User: The target is UPF0342 protein EDD71_105161 from Clostridiaceae: MSVYDKAHELARALKVAPEVVEYKRALDKIKANEKNKKMVDDFRNKQIEMYKLKMEGKEPSKEQMDAINNLMGIISLNSDIREFLGAEMRFSRLWEDIMKILGDAVDIDLDFGQNK

The starting antibody Fv is: VH: EVQLQESGPGLVKPSQSLSLTCTVTGYSKALFIEYNWLRQLPGNKLEWMGYILENGVTNYNPSLKRRISITRDTSKNQFFLQLNSVTTEDTATYYCARSTLKKDFAMDYWGQGTSVTVSS VL: DIQMTQTTSSLSASLGDRVTISCRASQDISNYLNWYQQKPDGTVKLLIYYTDTLDSGVPSRFSGSGSGTDYSLTISNLDQDDIATYFCQQYRDFPYTFGGGTKLEIK

This is the structural model for those sequences.
Amino acid sequence: MSVYDKAHELARALKVAPEVVEYKRALDKIKANEKNKKMVDDFRNKQIEMYKLKMEGKEPSKEQMDAINNLMGIISLNSDIREFLGAEMRFSRLWEDIMKILGDAVDIDLDFGQNK
Amino acid sequence: EVQLQESGPGLVKPSQSLSLTCTVTGYSKALFIEYNWLRQLPGNKLEWMGYILENGVTNYNPSLKRRISITRDTSKNQFFLQLNSVTTEDTATYYCARSTLKKDFAMDYWGQGTSVTVSS
Amino acid sequence: DIQMTQTTSSLSASLGDRVTISCRASQDISNYLNWYQQKPDGTVKLLIYYTDTLDSGVPSRFSGSGSGTDYSLTISNLDQDDIATYFCQQYRDFPYTFGGGTKLEIK
């Protein structure tokens, strides 16, 4: 049995996994509504901004906090976006678990070239 | 660790208002936090009453919509339940609970519950 | 409102047994179902969310399953600590609604 045979078996299992199926379904609903698509895009951009601040050891400004809180309030009233965010979280957890299993199995120091 | 604690009077007269406080302690960096009120009526009947979000947006059970108000005081890490015009049918154990996107909006932290009797 | 039904209100079983608690929704809830444990002192804990995902710290002897309108909680290798009432809850639609609970006693 080859590594590639097992990789294809994993891919087939992922295709039918509830986390993948529900994420695709929820994403399709979001894409079908331009207003919802824009709100999800805006929320993702704000998440990226918050992550960047955390990596730099900085705190968000009052304006940044107000903006994300306002957006979260609007999003929380939209059932399709709530469903999408939940589906995305469940998919991300599955993906992280798979990446951890693979990473643990190979046990290679993949950051050896970054000590510059 | 996040902890929730209900407080308020245990006895309320019919036609008056029921007022309860939930105090939240412990820190959590989470988005999409919902602060819920629930009650357990006689016969193990759990009822979700509603929630309030970090930004003050509320969502109420339609069965209570005309009587319920949920508010919060961010400076004290507290949120409040007010239920107007109570009857003996509002006798229950009241719970506050937190839910977040991280747990798919499941209520992962609950208070201990506080018993409220509506009686003359 | 979506009605949640737990037809068994009380179960009695022995230590080490395997029990299954059933929950039925009045319409399809698309796996948006949680399980909670209420101890005799009234404290409530989340066990399982989204049908089959165990909450942090929940023993693996708890498991959830189901789809559509029919869901179940399975508790394997029953322990004294499992004496409690178990509630299902749907979150497909507002208002959130709960089953009537299943009280588990160990004889």

What is the site like?

Reply: It is helical, with hydrophobic residues such as F43, M72, I75 and L85 alongside the charged R82, E83, R90 and R93. Binder residues carry H: or L: for the heavy or light chain, target residues have no prefix, and numbering is sequential along each chain. All structures and effects of swaps here come from computational prediction, not measurement.

User: Which direction does binding move with H:L101I+H:F105V+L:Y50F?

Reply: Downward, in the prediction. Originally H:L101 rests against L85, H:F105 against R82 and L:Y50 against R90. The mutant has no reliable placement, and the loss cannot be pinned on one swap.

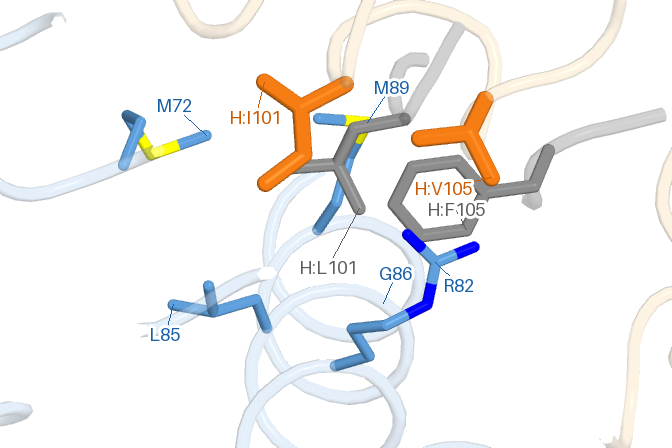
H:L101I+H:F105V near R82, L85 and M89, with old side chains gray, new ones orange and target residues blue. Dashes in these pictures mark polar contacts in a single prediction; some don't hold up in repeat predictions, and the text doesn't count them.

User: Describe the change in predicted affinity from H:L31I.

Reply: Predicted affinity falls. H:L31 in CDR-H1 lies against M72. Isoleucine branches closer to the backbone and may fit less well, though its position is too uncertain to tell.

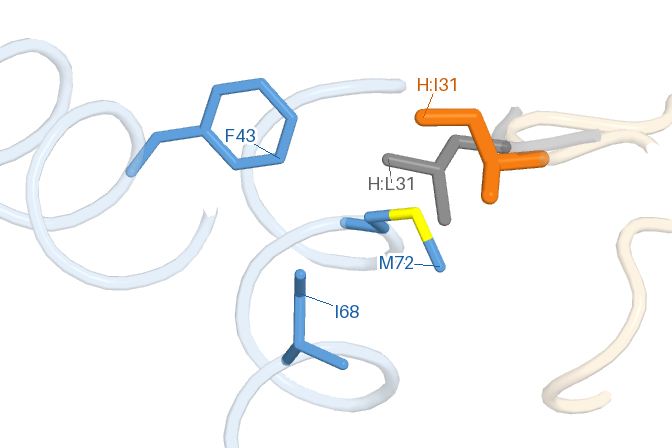
H:L31I with F43, I68 and M72.

User: How would you describe the impact of L:Y50F alone?

Reply: Negative, by prediction. L:Y50 in CDR-L2 leans on R90, and phenylalanine removes only its hydroxyl. That suggests the polar group matters, although the new contacts are unresolved.

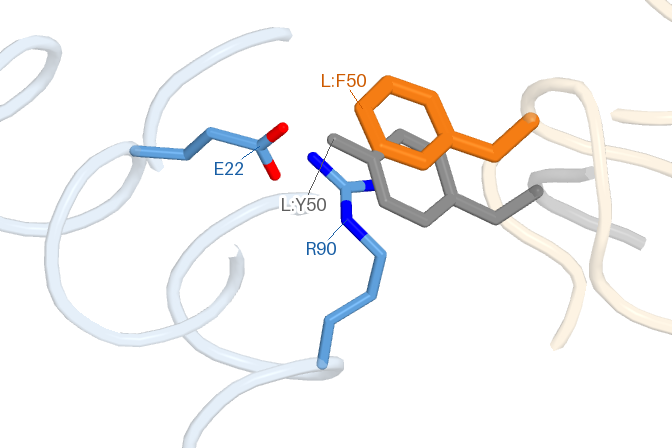
L:Y50F with E22 and R90.

User: True or false: L:Y50P changes binding very little.

Reply: False; predicted binding deteriorates. Proline removes the ring that meets R90, hydroxyl included, and constrains the backbone. Either could hurt, but no dependable pose emerges.

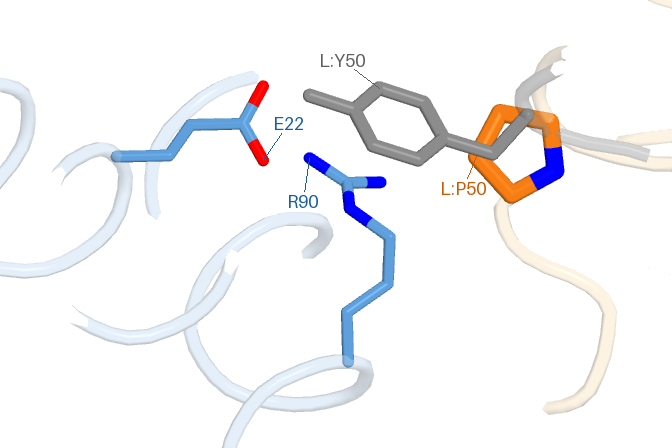
L:Y50P with E22 and R90.

User: Is H:F32I likely to be harmful?

Reply: Yes, it is predicted to harm binding. H:F32 in CDR-H1 nestles among F43, M72, I75 and L85. The smaller isoleucine probably cannot span that patch, though the mutant's placement is uncertain. The starting sequence remains the working design.

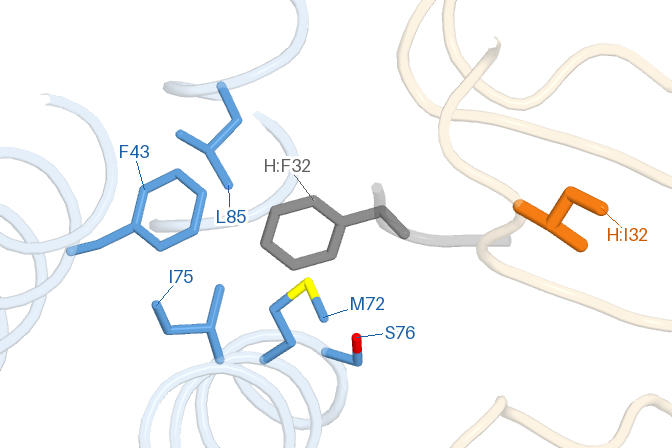
H:F32I laid onto the earlier design's pose, with F43, M72, I75 and L85.

User: Is binding enhanced by H:Y51W?

Reply: Yes, predicted binding is enhanced. This CDR-H2 position trades a hydrogen bond to R82 for contact with L77, so the broader ring's hydrophobic packing seems worth more than the bond. This becomes the working design.

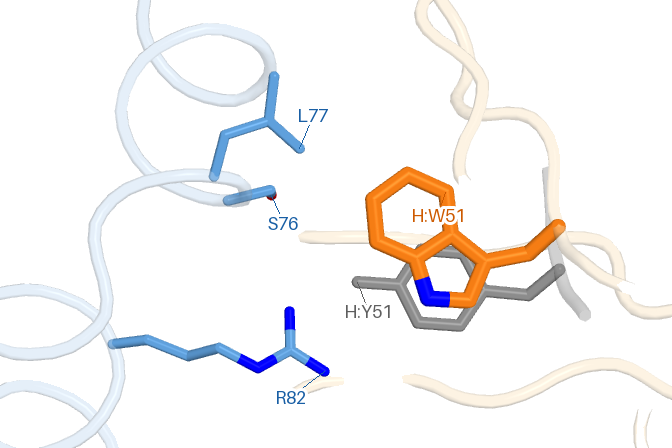
H:Y51W with S76, L77 and R82.

User: Which way does binding move from there with H:W51T?

Reply: Sharply downward, in the prediction. Threonine is presumably too short to reach L77 as tryptophan does, but there is no trustworthy pose to confirm it.

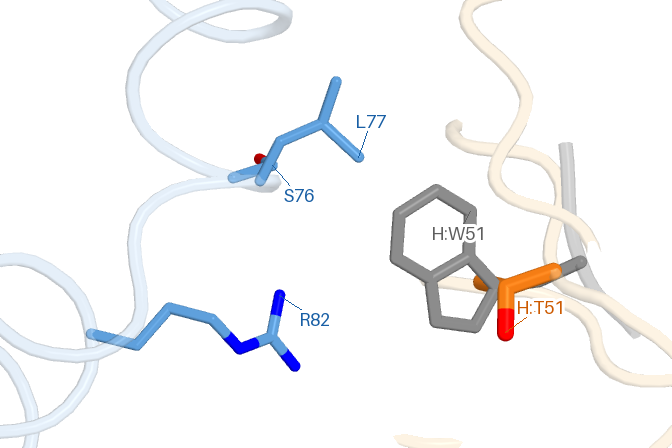
H:W51T with S76, L77 and R82.

User: What happens to predicted affinity with H:E34W+H:W51L+H:V57Y?

Reply: It falls steeply. The swaps remove the H:E34 charge that pairs with R82 and replace H:W51 and H:V57, which both touch L77. Any of these could contribute, and the mutant cannot be placed reliably.

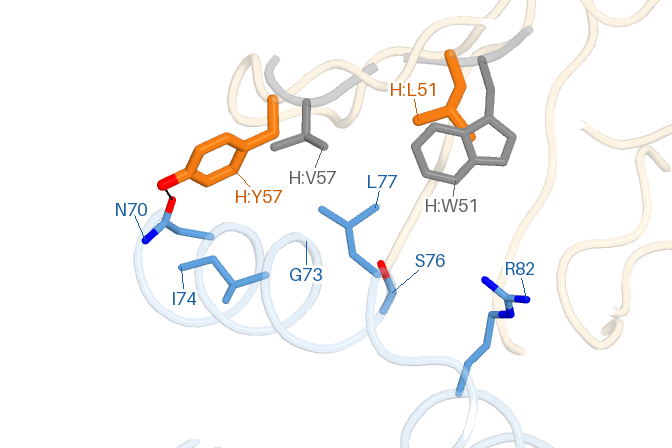
H:V57Y+H:W51L with G73, S76, L77 and R82.

User: What is the likely impact of L:T53Y?

Reply: Strongly positive, by prediction. L:T53 in CDR-L2 has no steady contact, whereas tyrosine hydrogen-bonds to E19 and lies against E19, R90 and R93. Its long, polar-tipped ring appears well suited to these charged side chains. Nearby, L:Y50 gains contact with E22 and a hydrogen bond to R90, while H:L101 takes over from H:D104 against M89. This is the new working design.

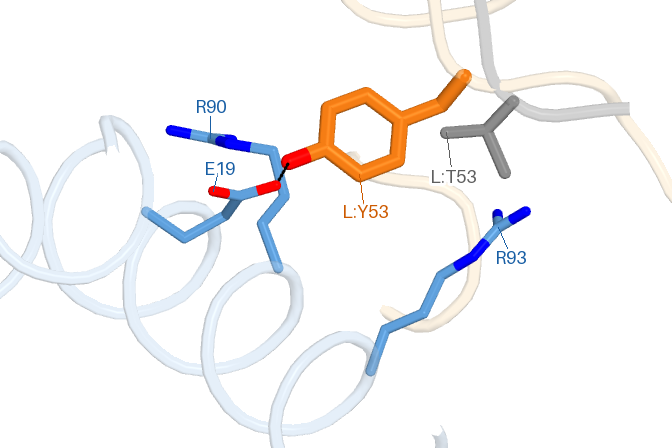
L:T53Y with E19, R90 and R93.

User: True or false: H:V57I+L:Y32Q+L:D93S changes binding very little.

Reply: False; predicted binding improves. H:I57 meets G73 where valine met L77, L:Q32 settles against E83, which tyrosine only grazed, and L:S93 brushes S79 where aspartate had no steady partner. H:W51 adds S76 and H:D104 regains M89. Against that, L:R92 nears the like-charged K29, and packing is lost between H:L31 and M72, H:N55 and N70, and L:Y53 and E19. No single swap can be credited, and all three join the working design.

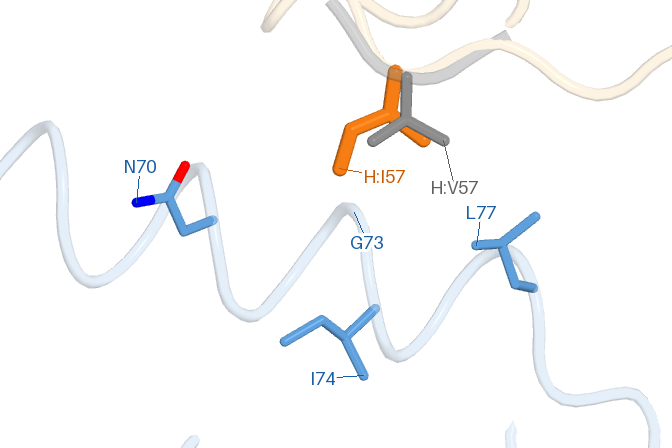
H:V57I with N70, G73, I74 and L77.

User: Is H:S28K likely to hurt binding?

Reply: No, it is predicted to be neutral. Neither residue at this CDR-H1 position engages the target steadily, which probably explains it. H:D104 loses M89 at no evident cost, and the working design stays as it is.

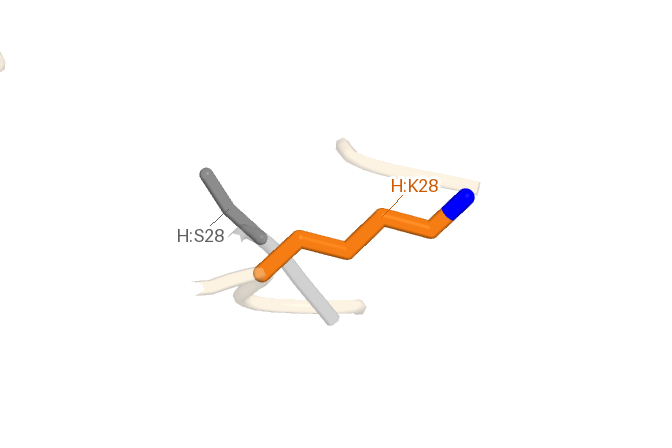
H:S28K, with no target residue close enough to draw.

User: Does L:Y96F enhance binding?

Reply: No, predicted binding is essentially unaltered. L:Y96 in CDR-L3 hydrogen-bonds to R82, while phenylalanine only skims it. The bond seems dispensable, perhaps because H:E34 still pairs with R82. The swap is not kept.

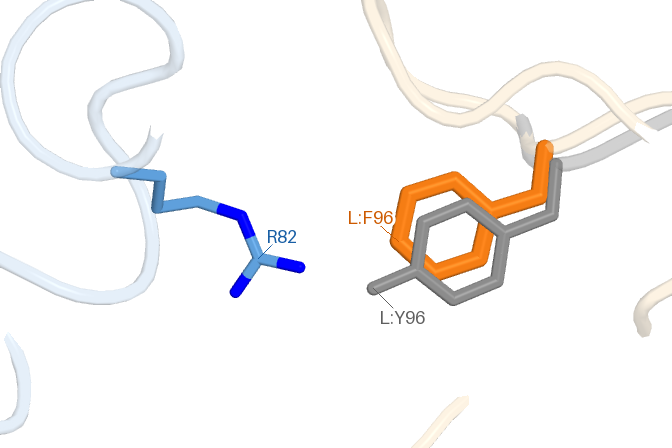
L:Y96F with R82.

User: Where does binding go with H:K102D+L:N31K+L:Y91S?

Reply: Nowhere; the prediction stays flat. H:D102 exchanges lysine's faint M89 contact for a backbone hydrogen bond to R93. L:K31 turns a glancing contact with E22 into a salt bridge, and L:S91 newly grazes R82. H:D104 shifts its packing from M89 to R90, and H:L53 loses G73 and S76, so gains and losses may cancel. None of the swaps carries forward.

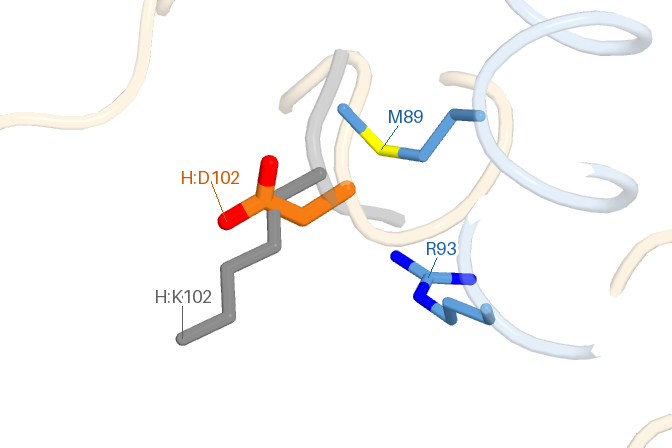
H:K102D with M89 and R93.

User: Describe how predicted affinity responds to L:N31Q.

Reply: It holds steady. Both amides at this CDR-L1 position only brush E22, so extra length apparently adds little. The working design keeps asparagine.

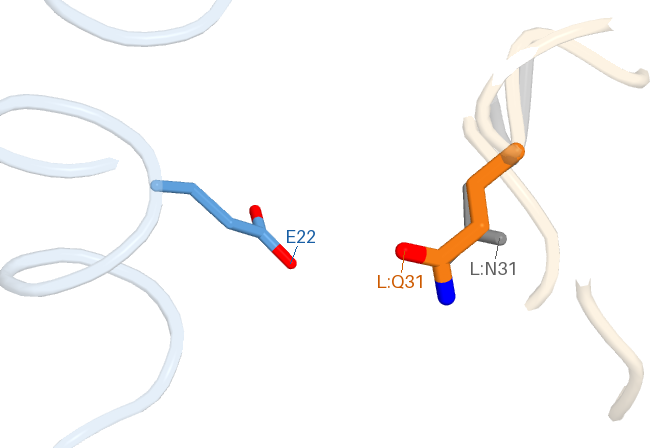
L:N31Q with E22.

User: How would you describe the impact of H:L101F+H:F105I+L:Y53R?

Reply: Strongly negative, by prediction. H:F101 keeps leucine's contacts with L85 and M89, but H:I105 hardly reaches R82, where phenylalanine packed. L:R53 forms a salt bridge with E19 in place of the hydrogen bond, yet puts positive charge beside R90 and R93. H:L53 also loses G73 and S76. Repulsion and poorer packing are both plausible causes and cannot be separated here.

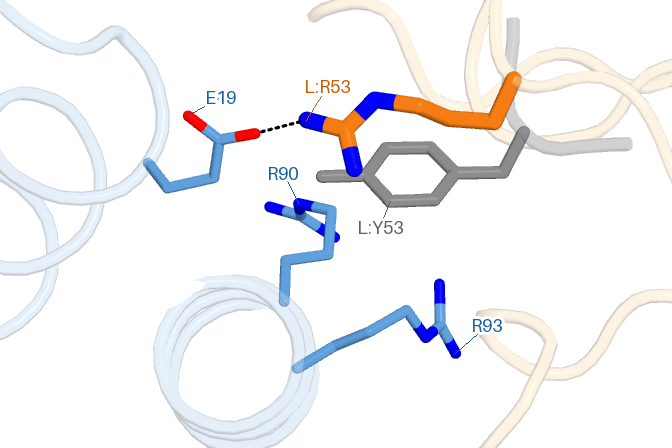
L:Y53R with E19, R90 and R93.

User: True or false: H:E34W+H:W51F+H:K103F makes little difference.

Reply: False; predicted binding deteriorates greatly. H:W34 touches S76 but gives up the R82 salt bridge, and H:F51 only grazes S76 and L77, which tryptophan covered. Neither H:K103 nor H:F103 has a steady partner. H:F32 also loses I75 and L85, and new light-chain contacts with E19 and R93 evidently do not compensate. The first two swaps are the likelier causes, though neither is isolated.

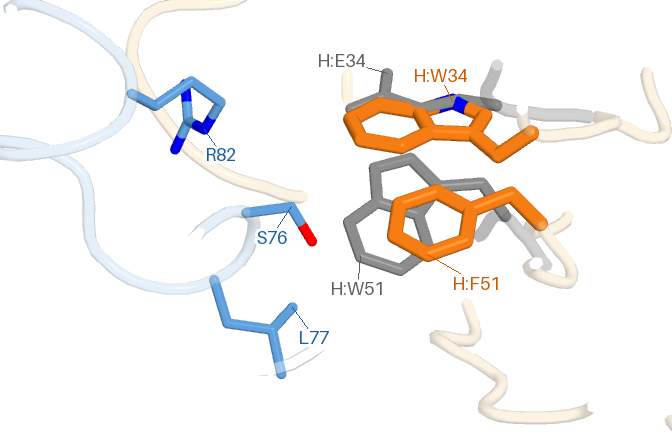
H:W51F+H:E34W with S76, L77 and R82.

User: Is H:A30G+H:K102D+H:F105W likely to be harmful?

Reply: No, the expected effect is neutral. H:G30, like alanine, makes no steady contact, and H:D102 skims M89 as lysine does. H:W105 stays against R82 and adds a hydrogen bond to its backbone, while H:L53 loses G73 and H:D104 loses M89. CDR-H3 seems to tolerate the larger ring, but the working design is unchanged.

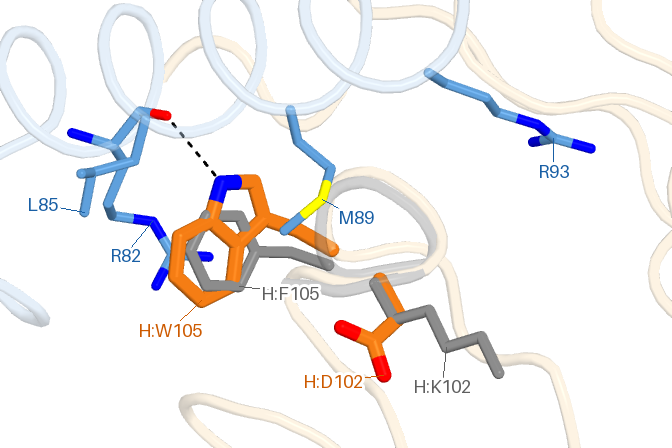
H:F105W+H:K102D with R82, L85, M89 and R93.

User: Which design is best overall?

Reply: The one carrying H:Y51W+H:V57I+L:Y32Q+L:T53Y+L:D93S, predicted to bind far better than the start: VH: EVQLQESGPGLVKPSQSLSLTCTVTGYSKALFIEYNWLRQLPGNKLEWMGWILENGITNYNPSLKRRISITRDTSKNQFFLQLNSVTTEDTATYYCARSTLKKDFAMDYWGQGTSVTVSS VL: DIQMTQTTSSLSASLGDRVTISCRASQDISNQLNWYQQKPDGTVKLLIYYTDYLDSGVPSRFSGSGSGTDYSLTISNLDQDDIATYFCQQYRSFPYTFGGGTKLEIK

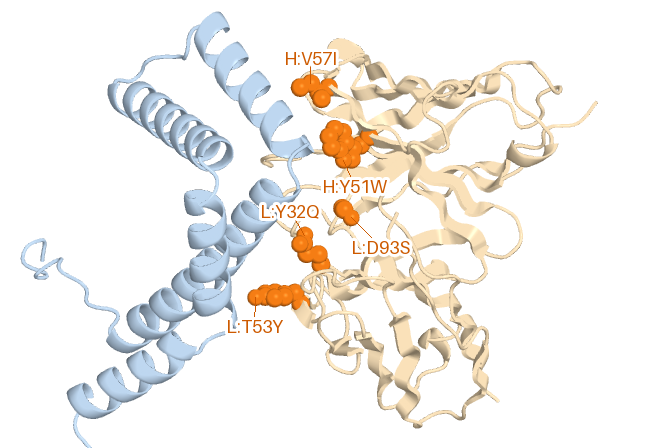
The final complex, with the target pale blue, the binder pale orange and side chains that differ from the start as orange spheres.

User: What does this target want from a binder?

Reply: The predictions favor large aromatic side chains on its hydrophobic surfaces: H:F32 among F43, M72, I75 and L85, and H:W51 over S76 and L77, with H:L101 covering L85 and M89. Against E19, E22 and R90 they favor tyrosines that both pack and hydrogen-bond, namely L:Y50 and L:Y53. Around R82, the better designs keep the acidic H:E34 and an aromatic ring such as H:F105, although that evidence comes from combined swaps. H:I57, L:Q32 and L:S93 are likewise favored only as a group.

The predictions argue against shrinking H:F32 or H:W51, removing the L:Y50 hydroxyl, replacing H:L31 with isoleucine and, more tentatively, placing positive charge at L:Y53 beside R90 and R93. An extra hydrogen bond or salt bridge does not guarantee better predicted binding, particularly when packing is lost elsewhere.